Engineer: Which surface of the target does this nanobody cover?

Analyst: A stretch of beta strands with its neighboring loops and helices, rich in basic and aromatic side chains. The target is a pyridoxamine 5'-phosphate oxidase N-terminal domain-containing protein.

Engineer: The target sequence is: MTDKQALEKKIIAVLEDNPYCSFGTVEGNQPKVRYMALFHDGLQLHLATSRKTHKVEELQSNPHVFLLAGYDGKWGREVLSIEGTAAVTSDDSLREKVWSKELKRWFSGPDDPDYVILDITPQRIELTSPDMDVQVWER

The starting nanobody is: QVQLQESGGGLVQAGGSLRLSCAASGSISRLATITWYRQAPGKQREWVATMAPFGIINYASSVEGRFTLSRDNAKNTVYLQMNSLKPEDTAVYYCNLDFMVPEYWGQGTQVTVSS

Backbone model:
């Protein structure tokens, strides 16, 4: 197993333990952030949202994103800082994959016309350990 | 589902003050992002101020020093204190709540600043 593959496994383990993130977008020159539920398939990241949201409009203009996962207001946990790009998709297979019963609060089902996935491809991930050492993964 | 209702708009003379409220139908998570936007007739919606998770507040340069964003968690309400109002602040003001999957918008409240 390569050093990169070992780091990928560590990152995936942290993603599995942290089902939420701070999700950053850009509107013009203005950074925006909100808290979102975080899903993943390996290192590919997925966020569920409505096509009618302002954040979808932002991403259609600028696909560059930043995610922070693992920080809970205290140092003592592993934290992921993720730079990447997002595509807004209504792909049936991906919507089914991400679908969970929790999404019934907002959508009628995985076929809801407003239900979309933010499909996020990481370019650079920093894993910050509790002792503040940083490991860097790059695509 | 969360419902938002803006209030506190009205007609005010230039140099005056107004306090806008955005009342939520339920608790607002401290991890929610709350944003005020405004839109004048025939113009694009303009960002005014944002309260990001953990209470970080940013303002548009056109309002910085004049507007103050705050929240009262016991009342499920966010406030936009607007001082030293100018005619160019005339707009419908909207609050937006972004948390997890959806966004919620209020219906807007009209602010009119006369010269």
């Amino acid at each position: 197993m390569t050093d990169k593959q070992a780091l990928e496994k560590k990152i995936i383990a942290v993603l599995e333990d942290n089902p939420y993130c701070s999700f950053g977008t850009v509107e013009g020159n203005q950074p925006k952030v909100r808290y979102m539920a975080l899903f993943h398939d390996g290192l590919q990241l997925h966020l569920a949202t409505s096509r009618k949201t302002h954040k979808v409009e932002e991403l259609q203009s600028n696909p560059h994103v930043f995610l922070l996962a693992g920080y809970d207001g205290k140092w003592g946990r592993e934290v992921l800082s993720i730079e990447g790009t997002a595509a807004v998709t209504s792909d049936d297979s991906l919507r089914e994959k991400v679908w969970s019963k929790e999404l019934k609060r907002w959508f009628s089902g995985p076929d809801d016309p407003d239900y979309v996935i933010l499909d996020i491809t990481p370019q650079r991930i920093e894993l910050t350990s509790p002792d503040m050492d940083v490991q860097v993964w790059e695509r | 589902q969360v419902q938002l209702q803006e209030s506190g708009g009205g007609l005010v003379q230039a140099g005056g003050s107004l306090r806008l409220s955005c009342a939520a139908s339920g608790s607002i998570s401290r991890l929610a992002t709350i944003t005020w936007y405004r839109q004048a007739p025939g113009k694009q919606r303009e960002w005014v101020a944002t309260m990001a998770p953990f209470g970080i507040i940013n303002y548009a340069s056109s309002v910085e020093g004049r507007f103050t964003l705050s929240r009262d968690n016991a009342k499920n309400t966010v406030y936009l204190q607007m001082n030293s109002l100018k005619p160019e602040d005339t707009a419908v003001y909207y609050c937006n709540l972004d948390f997890m999957v959806p966004e919620y918008w209020g219906q807007g409240t009209q602010v009119t600043v006369s010269s």

Analyst: Numbering is sequential along each chain, without an antibody scheme. All structures and outcomes here are computed, not measured, and real binding may differ.

Engineer: How does Thr33→Lys + Thr50→Tyr change binding? In the binder's CDR1, Thr33 touches target Val33 and Arg34, hydrogen-bonding to the former's backbone; CDR2's Thr50 has no lasting partner.

Analyst: It greatly boosts predicted binding and becomes the baseline, the design to build on. Tyr50 meets target Gln30 and Lys32 and hydrogen-bonds to Pro31's backbone, probably filling unused space. Lys33 lies against target Lys32 and Arg34 despite their like charges. This trial cannot divide the credit.

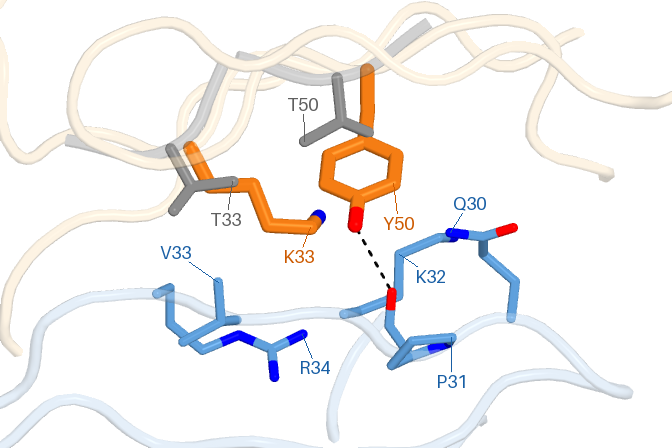
Thr33→Lys + Thr50→Tyr, with old side chains gray, new ones orange and target Gln30 through Arg34 blue. These views use one predicted model apiece and draw its polar contacts as dashes; only those that persist from model to model count as bonds in the text.

Engineer: What's the verdict on Tyr50→Glu + Glu103→Ala? CDR3's Glu103 forms a salt bridge with target Lys55 and bonds to the backbone of His54 and Lys55.

Analyst: Unfavorable: much weaker predicted binding, with no reliable placement. Losing both the ring and that acid may loosen separate anchors.

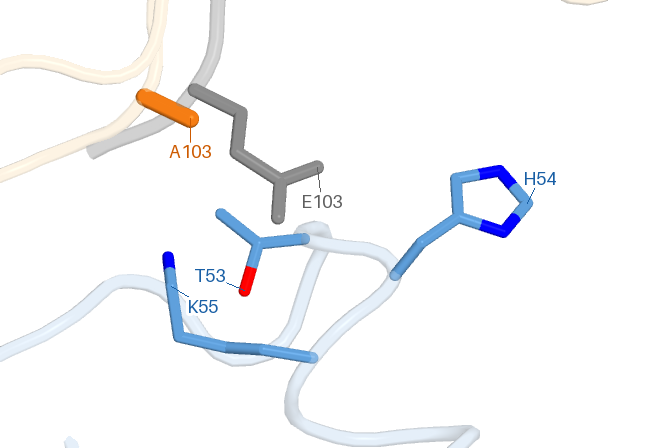
Glu103→Ala beside target Thr53, His54 and Lys55.

Engineer: Does Tyr50→Thr + Pro102→Glu + Glu103→Asp undermine the baseline? CDR3's Pro102 rests on target Trp106.

Analyst: Yes, severely, in the prediction. No dependable pose emerges, but removing tyrosine and putting a charge beside tryptophan are both plausible costs.

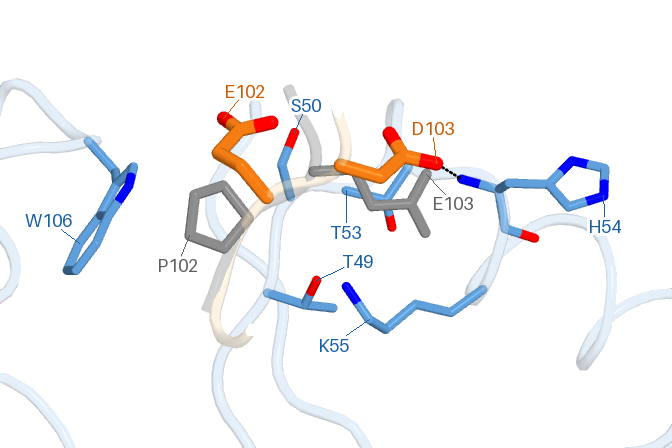
Pro102→Glu + Glu103→Asp near target His54, Lys55 and Trp106.

Engineer: Asn58→Phe: keep or toss? This CDR2 asparagine only grazes target Gln30.

Analyst: Keep; predicted binding improves, making this the baseline. Phe58 settles against target Gln30, probably offering more contact surface, and binder Tyr50 gains a hydrogen bond to target Val33's backbone.

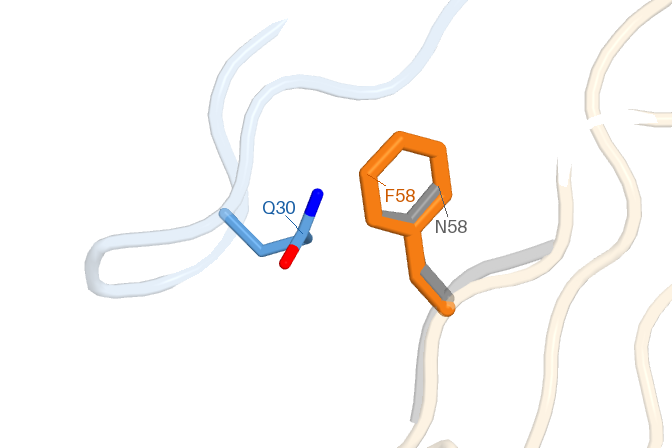
Asn58→Phe beside target Gln30.

Engineer: Does Pro102→Leu, at the contact with target Trp106, strengthen binding?

Analyst: No; modelled binding roughly matches the baseline, which stands. Leucine additionally reaches target Ser50 and Phe107, but binder Val101 leaves target Ala48 and Leu103, perhaps offsetting the gain.

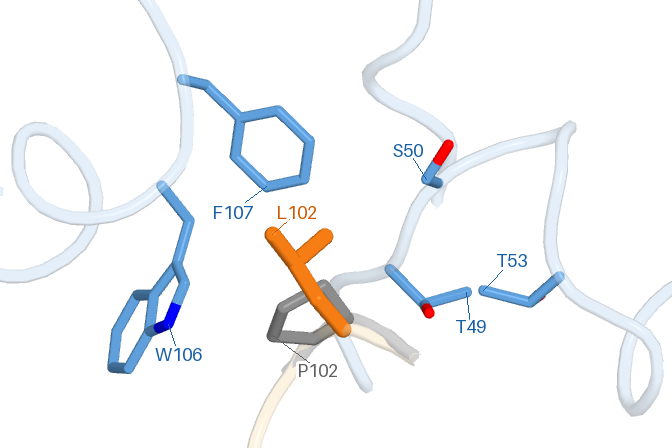
Pro102→Leu near target Ser50, Trp106 and Phe107.

Engineer: What does Phe58→Tyr + Phe99→Leu + Tyr104→Asn do? The phenylalanines touch target Gln30 and Tyr35 respectively, and Tyr104 hydrogen-bonds to target Trp106.

Analyst: It sharply erodes predicted binding. The pose is uncertain, so contacts cannot explain why, though losing CDR3's aromatic rings may contribute.

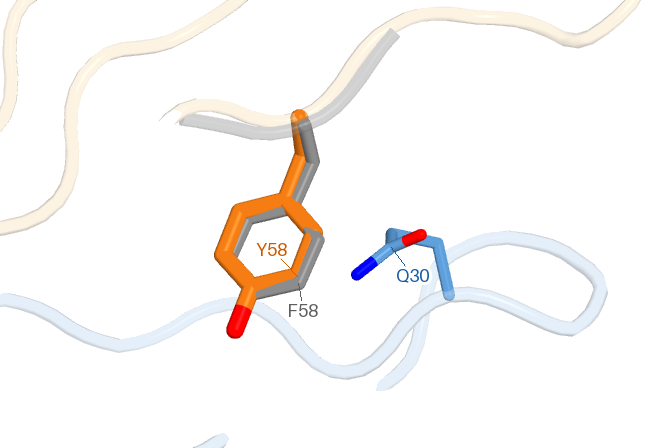
Phe58→Tyr beside target Gln30, overlaid on the earlier design's pose.

Engineer: And the verdict on Tyr104→Asp, replacing that partner of target Trp106?

Analyst: Indifferent: no real predicted change, so the baseline stays. Aspartate finds no stable partner, suggesting that the hydrogen bond is dispensable.

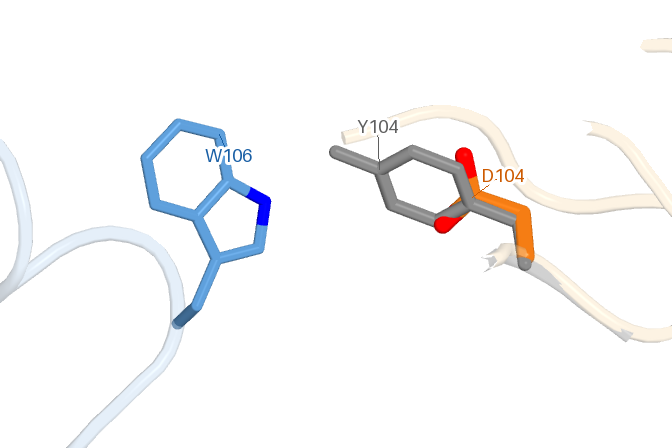
Tyr104→Asp beside target Trp106.

Engineer: Does Phe54→Tyr + Pro102→Leu + Glu103→Asp undermine the baseline? Phe54 has no persistent contact, Pro102 meets target Trp106, and Glu103 spans target Thr53 through Lys55.

Analyst: No, it builds on it: predicted binding improves, and all three substitutions enter the baseline. Leu102 touches target Ser50, Trp106 and Phe107, while Tyr54 stays unengaged. Asp103 holds target Thr53 and His54's backbone but loses the salt bridge. Binder Tyr37 gains hydrogen bonds to target Glu27 and His54, while binder Phe58's contact fades. Leucine alone changes little, so the gain may involve the other substitutions or their combination.

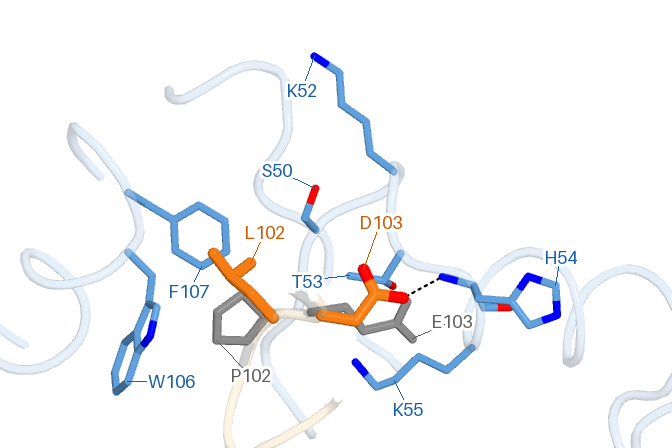
Pro102→Leu + Glu103→Asp near target Ser50, Thr53, His54, Trp106 and Phe107.

Engineer: Keep or toss Leu102→Ile, where leucine meets target Ser50, Trp106 and Phe107?

Analyst: Either; expected binding is about the same, and leucine stays. Isoleucine touches target Thr53 and Trp106, suggesting that this patch accepts different hydrophobic shapes.

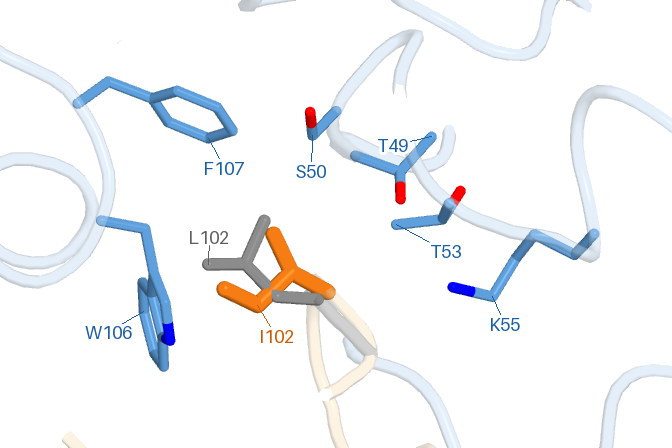
Leu102→Ile near target Ser50, Thr53, Trp106 and Phe107.

Engineer: Does Tyr50→Phe bring stronger binding? Tyrosine lies along target Lys32 and bonds to the backbone of Pro31 and Val33.

Analyst: No, predicted binding weakens. Phenylalanine contacts target Gln30 and Lys32 but lacks the hydroxyl, so the missing hydrogen bonds probably explain the loss.

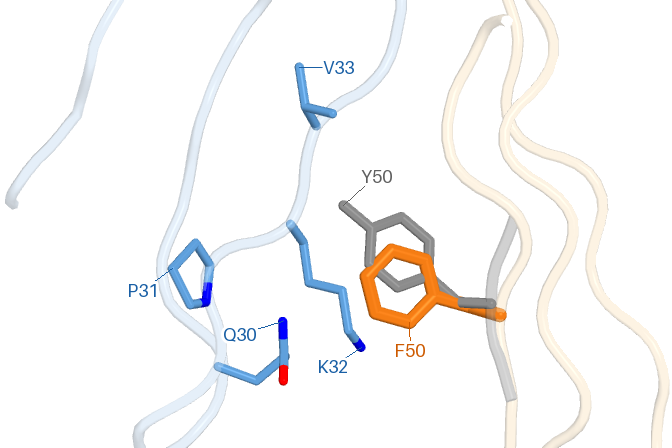
Tyr50→Phe beside target Gln30 through Val33.

Engineer: How does Tyr50→Thr affect binding at that same strand?

Analyst: It greatly erodes predicted binding. Threonine only brushes target Lys32, apparently too short to deliver its hydroxyl to the backbone. The larger loss than with phenylalanine suggests that the ring matters too.

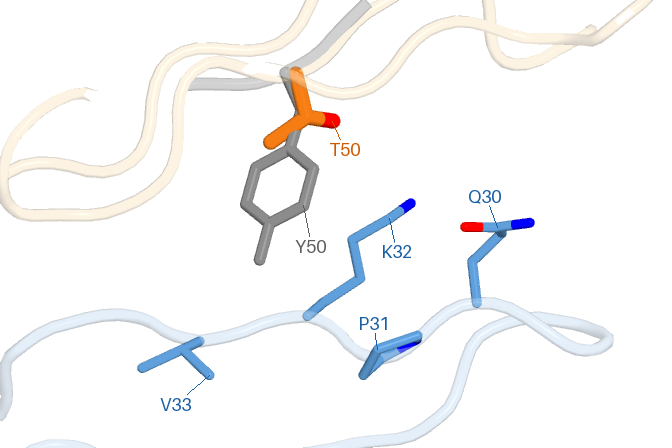
Tyr50→Thr beside target Gln30 through Val33.

Engineer: What's the verdict on Tyr50→Leu + Leu102→Ile, at that strand and the target's Trp106 patch?

Analyst: Unfavorable: far weaker computed binding. Leu50 touches target Gln30 and Lys32 without the backbone bonds, while Ile102 covers the patch. Since isoleucine alone is tolerated, losing tyrosine is the likelier cause.

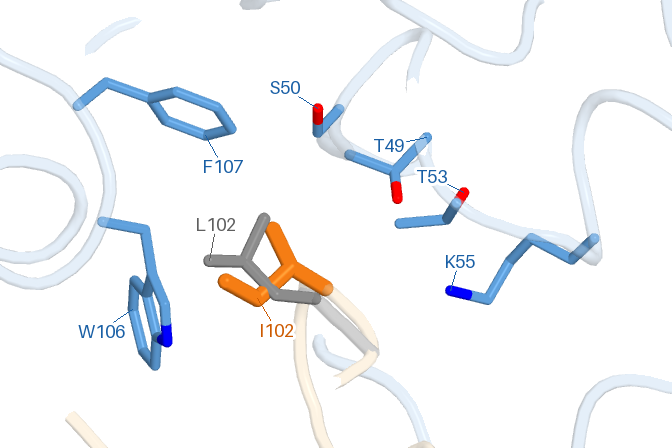
Leu102→Ile near target Ser50, Thr53, Trp106 and Phe107.

Engineer: Does Pro53→Asp + Phe99→Gly + Leu102→Ile undermine the baseline? Pro53 rests on target Val33 and Arg34, Phe99 on target Tyr35, and Leu102 on the aromatic patch.

Analyst: Yes, predicted binding falls steeply. Asp53 disengages, Gly99 makes only glancing contacts, and Ile102 retains just target Trp106. Removing proline and adding glycine may loosen the loops as well as costing contact, though neither is isolated.

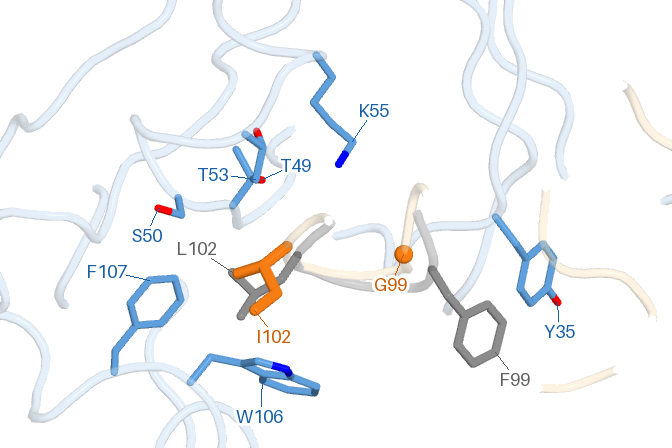
Phe99→Gly + Leu102→Ile near target Tyr35, Lys55 and Trp106.

Engineer: Tyr50→Met + Phe58→Ile + Leu102→Tyr: keep or toss? The old residues respectively grip the target's strand, skim its Gln30 and cover its aromatic patch.

Analyst: Toss; modelled binding worsens greatly. Met50 touches target Lys32 without hydrogen bonds, Ile58 stays marginal, and Tyr102 meets target Ser50 and Trp106 but misses Phe107. Losing binder Tyr50 probably contributes.

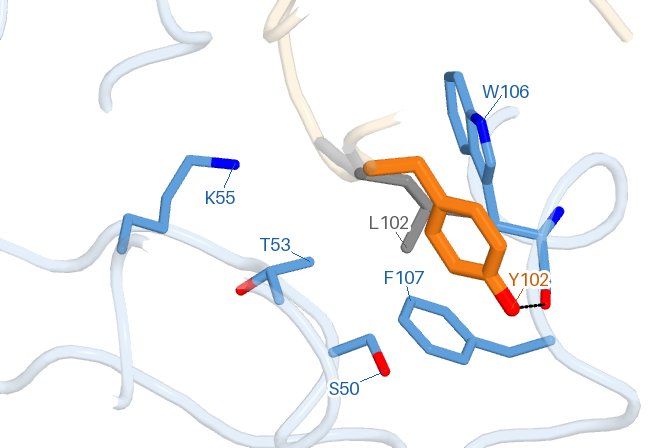
Leu102→Tyr near target Ser50, Trp106 and Phe107.

Engineer: Does Pro53→Thr + Asp98→Asn strengthen binding? Pro53 contacts target Val33 and Arg34; Asp98 forms salt bridges with target Arg34 and Lys55.

Analyst: No, predicted binding is far weaker, with no trustworthy pose. Neutralizing an acid between basic residues could be costly, but so could replacing proline.

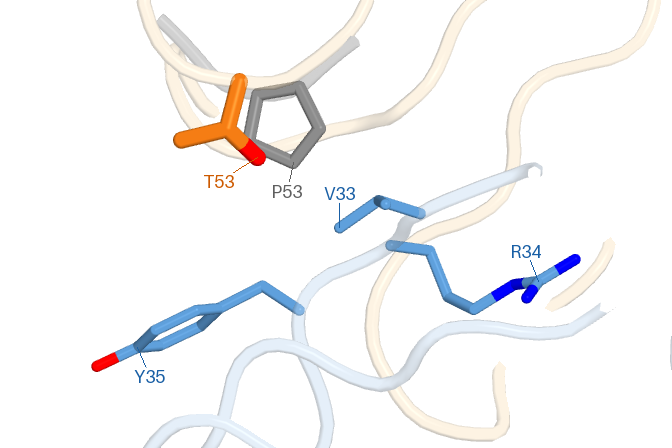
Pro53→Thr near target Val33, Arg34 and Tyr35, overlaid on the earlier design's pose.

Engineer: What does Phe58→Leu + Val101→Ala + Asp103→Thr do? Phe58 skims target Gln30. Val101 touches target Trp106 and Phe107 and makes a backbone bond to Thr49. Asp103 holds target Thr53 and His54.

Analyst: It sharply erodes expected binding, leaving the placement unresolved. A smaller hydrophobic side chain and a missing acid may together weaken CDR3's hold.

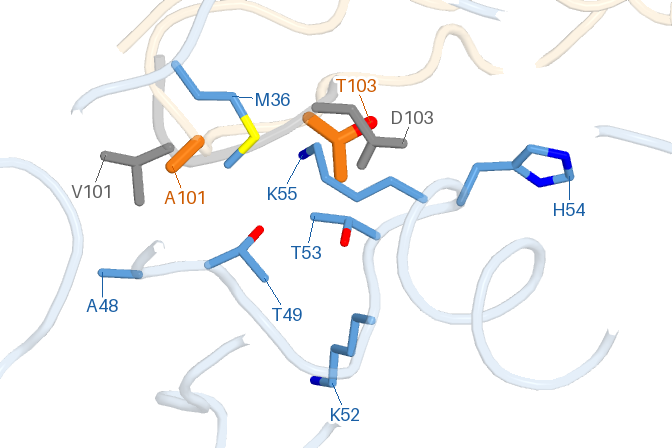
Val101→Ala + Asp103→Thr near target Thr49, Thr53 and His54, overlaid on the earlier design's pose.

Engineer: What's the verdict on Tyr50→Val + Asp103→His? Both old residues bond to target backbone, tyrosine at Pro31 and Val33, aspartate at His54.

Analyst: Unfavorable: much weaker predicted binding, without a convincing arrangement. Valine cannot reproduce tyrosine's bonds, and histidine may suit the basic surroundings less well than aspartate.

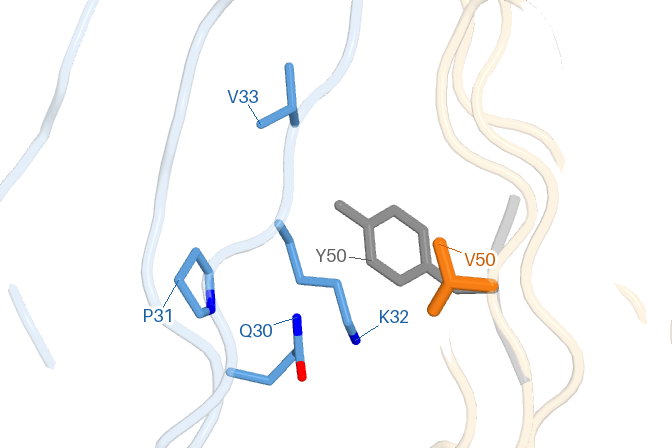
Tyr50→Val near target Gln30 through Val33, overlaid on the earlier design's pose.

Engineer: Which design comes out best overall?

Analyst: The one carrying Thr33→Lys + Thr50→Tyr + Phe54→Tyr + Asn58→Phe + Pro102→Leu + Glu103→Asp. It is predicted to bind far better than the start, with a confidently modelled interface.

Its sequence is: QVQLQESGGGLVQAGGSLRLSCAASGSISRLAKITWYRQAPGKQREWVAYMAPYGIIFYASSVEGRFTLSRDNAKNTVYLQMNSLKPEDTAVYYCNLDFMVLDYWGQGTQVTVSS

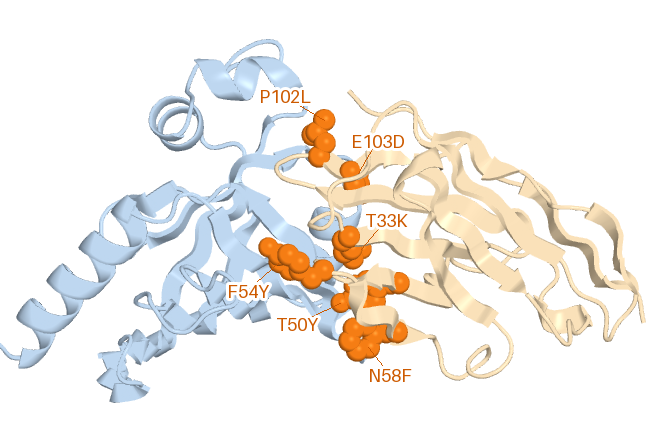
The final complex, with the target pale blue, the binder pale orange and side chains that differ from the start as orange spheres.

Engineer: So what does this target want from a binder?

Analyst: The predictions most clearly favor tyrosine at binder position 50, with a ring to lie along target Lys32 and a hydroxyl to reach the backbone. The favored CDR3 sets hydrophobic Phe99, Met100 and Val101 against target aromatics, and acids at 98 and 103 near target Arg34, His54 and Lys55. Binder Pro53 and framework Tyr37, Arg45 and Trp47 extend the interface. Support for these other positions comes only from contacts or combined substitutions.

Binder position 102 accepts proline, leucine or isoleucine, and 104 tolerates aspartate. Phenylalanine at 58 helps when introduced, although its contact later fades. The predictions argue against replacing binder Tyr50, and against combinations that remove Pro53, shrink Phe99 or Val101, or neutralize the CDR3 acids.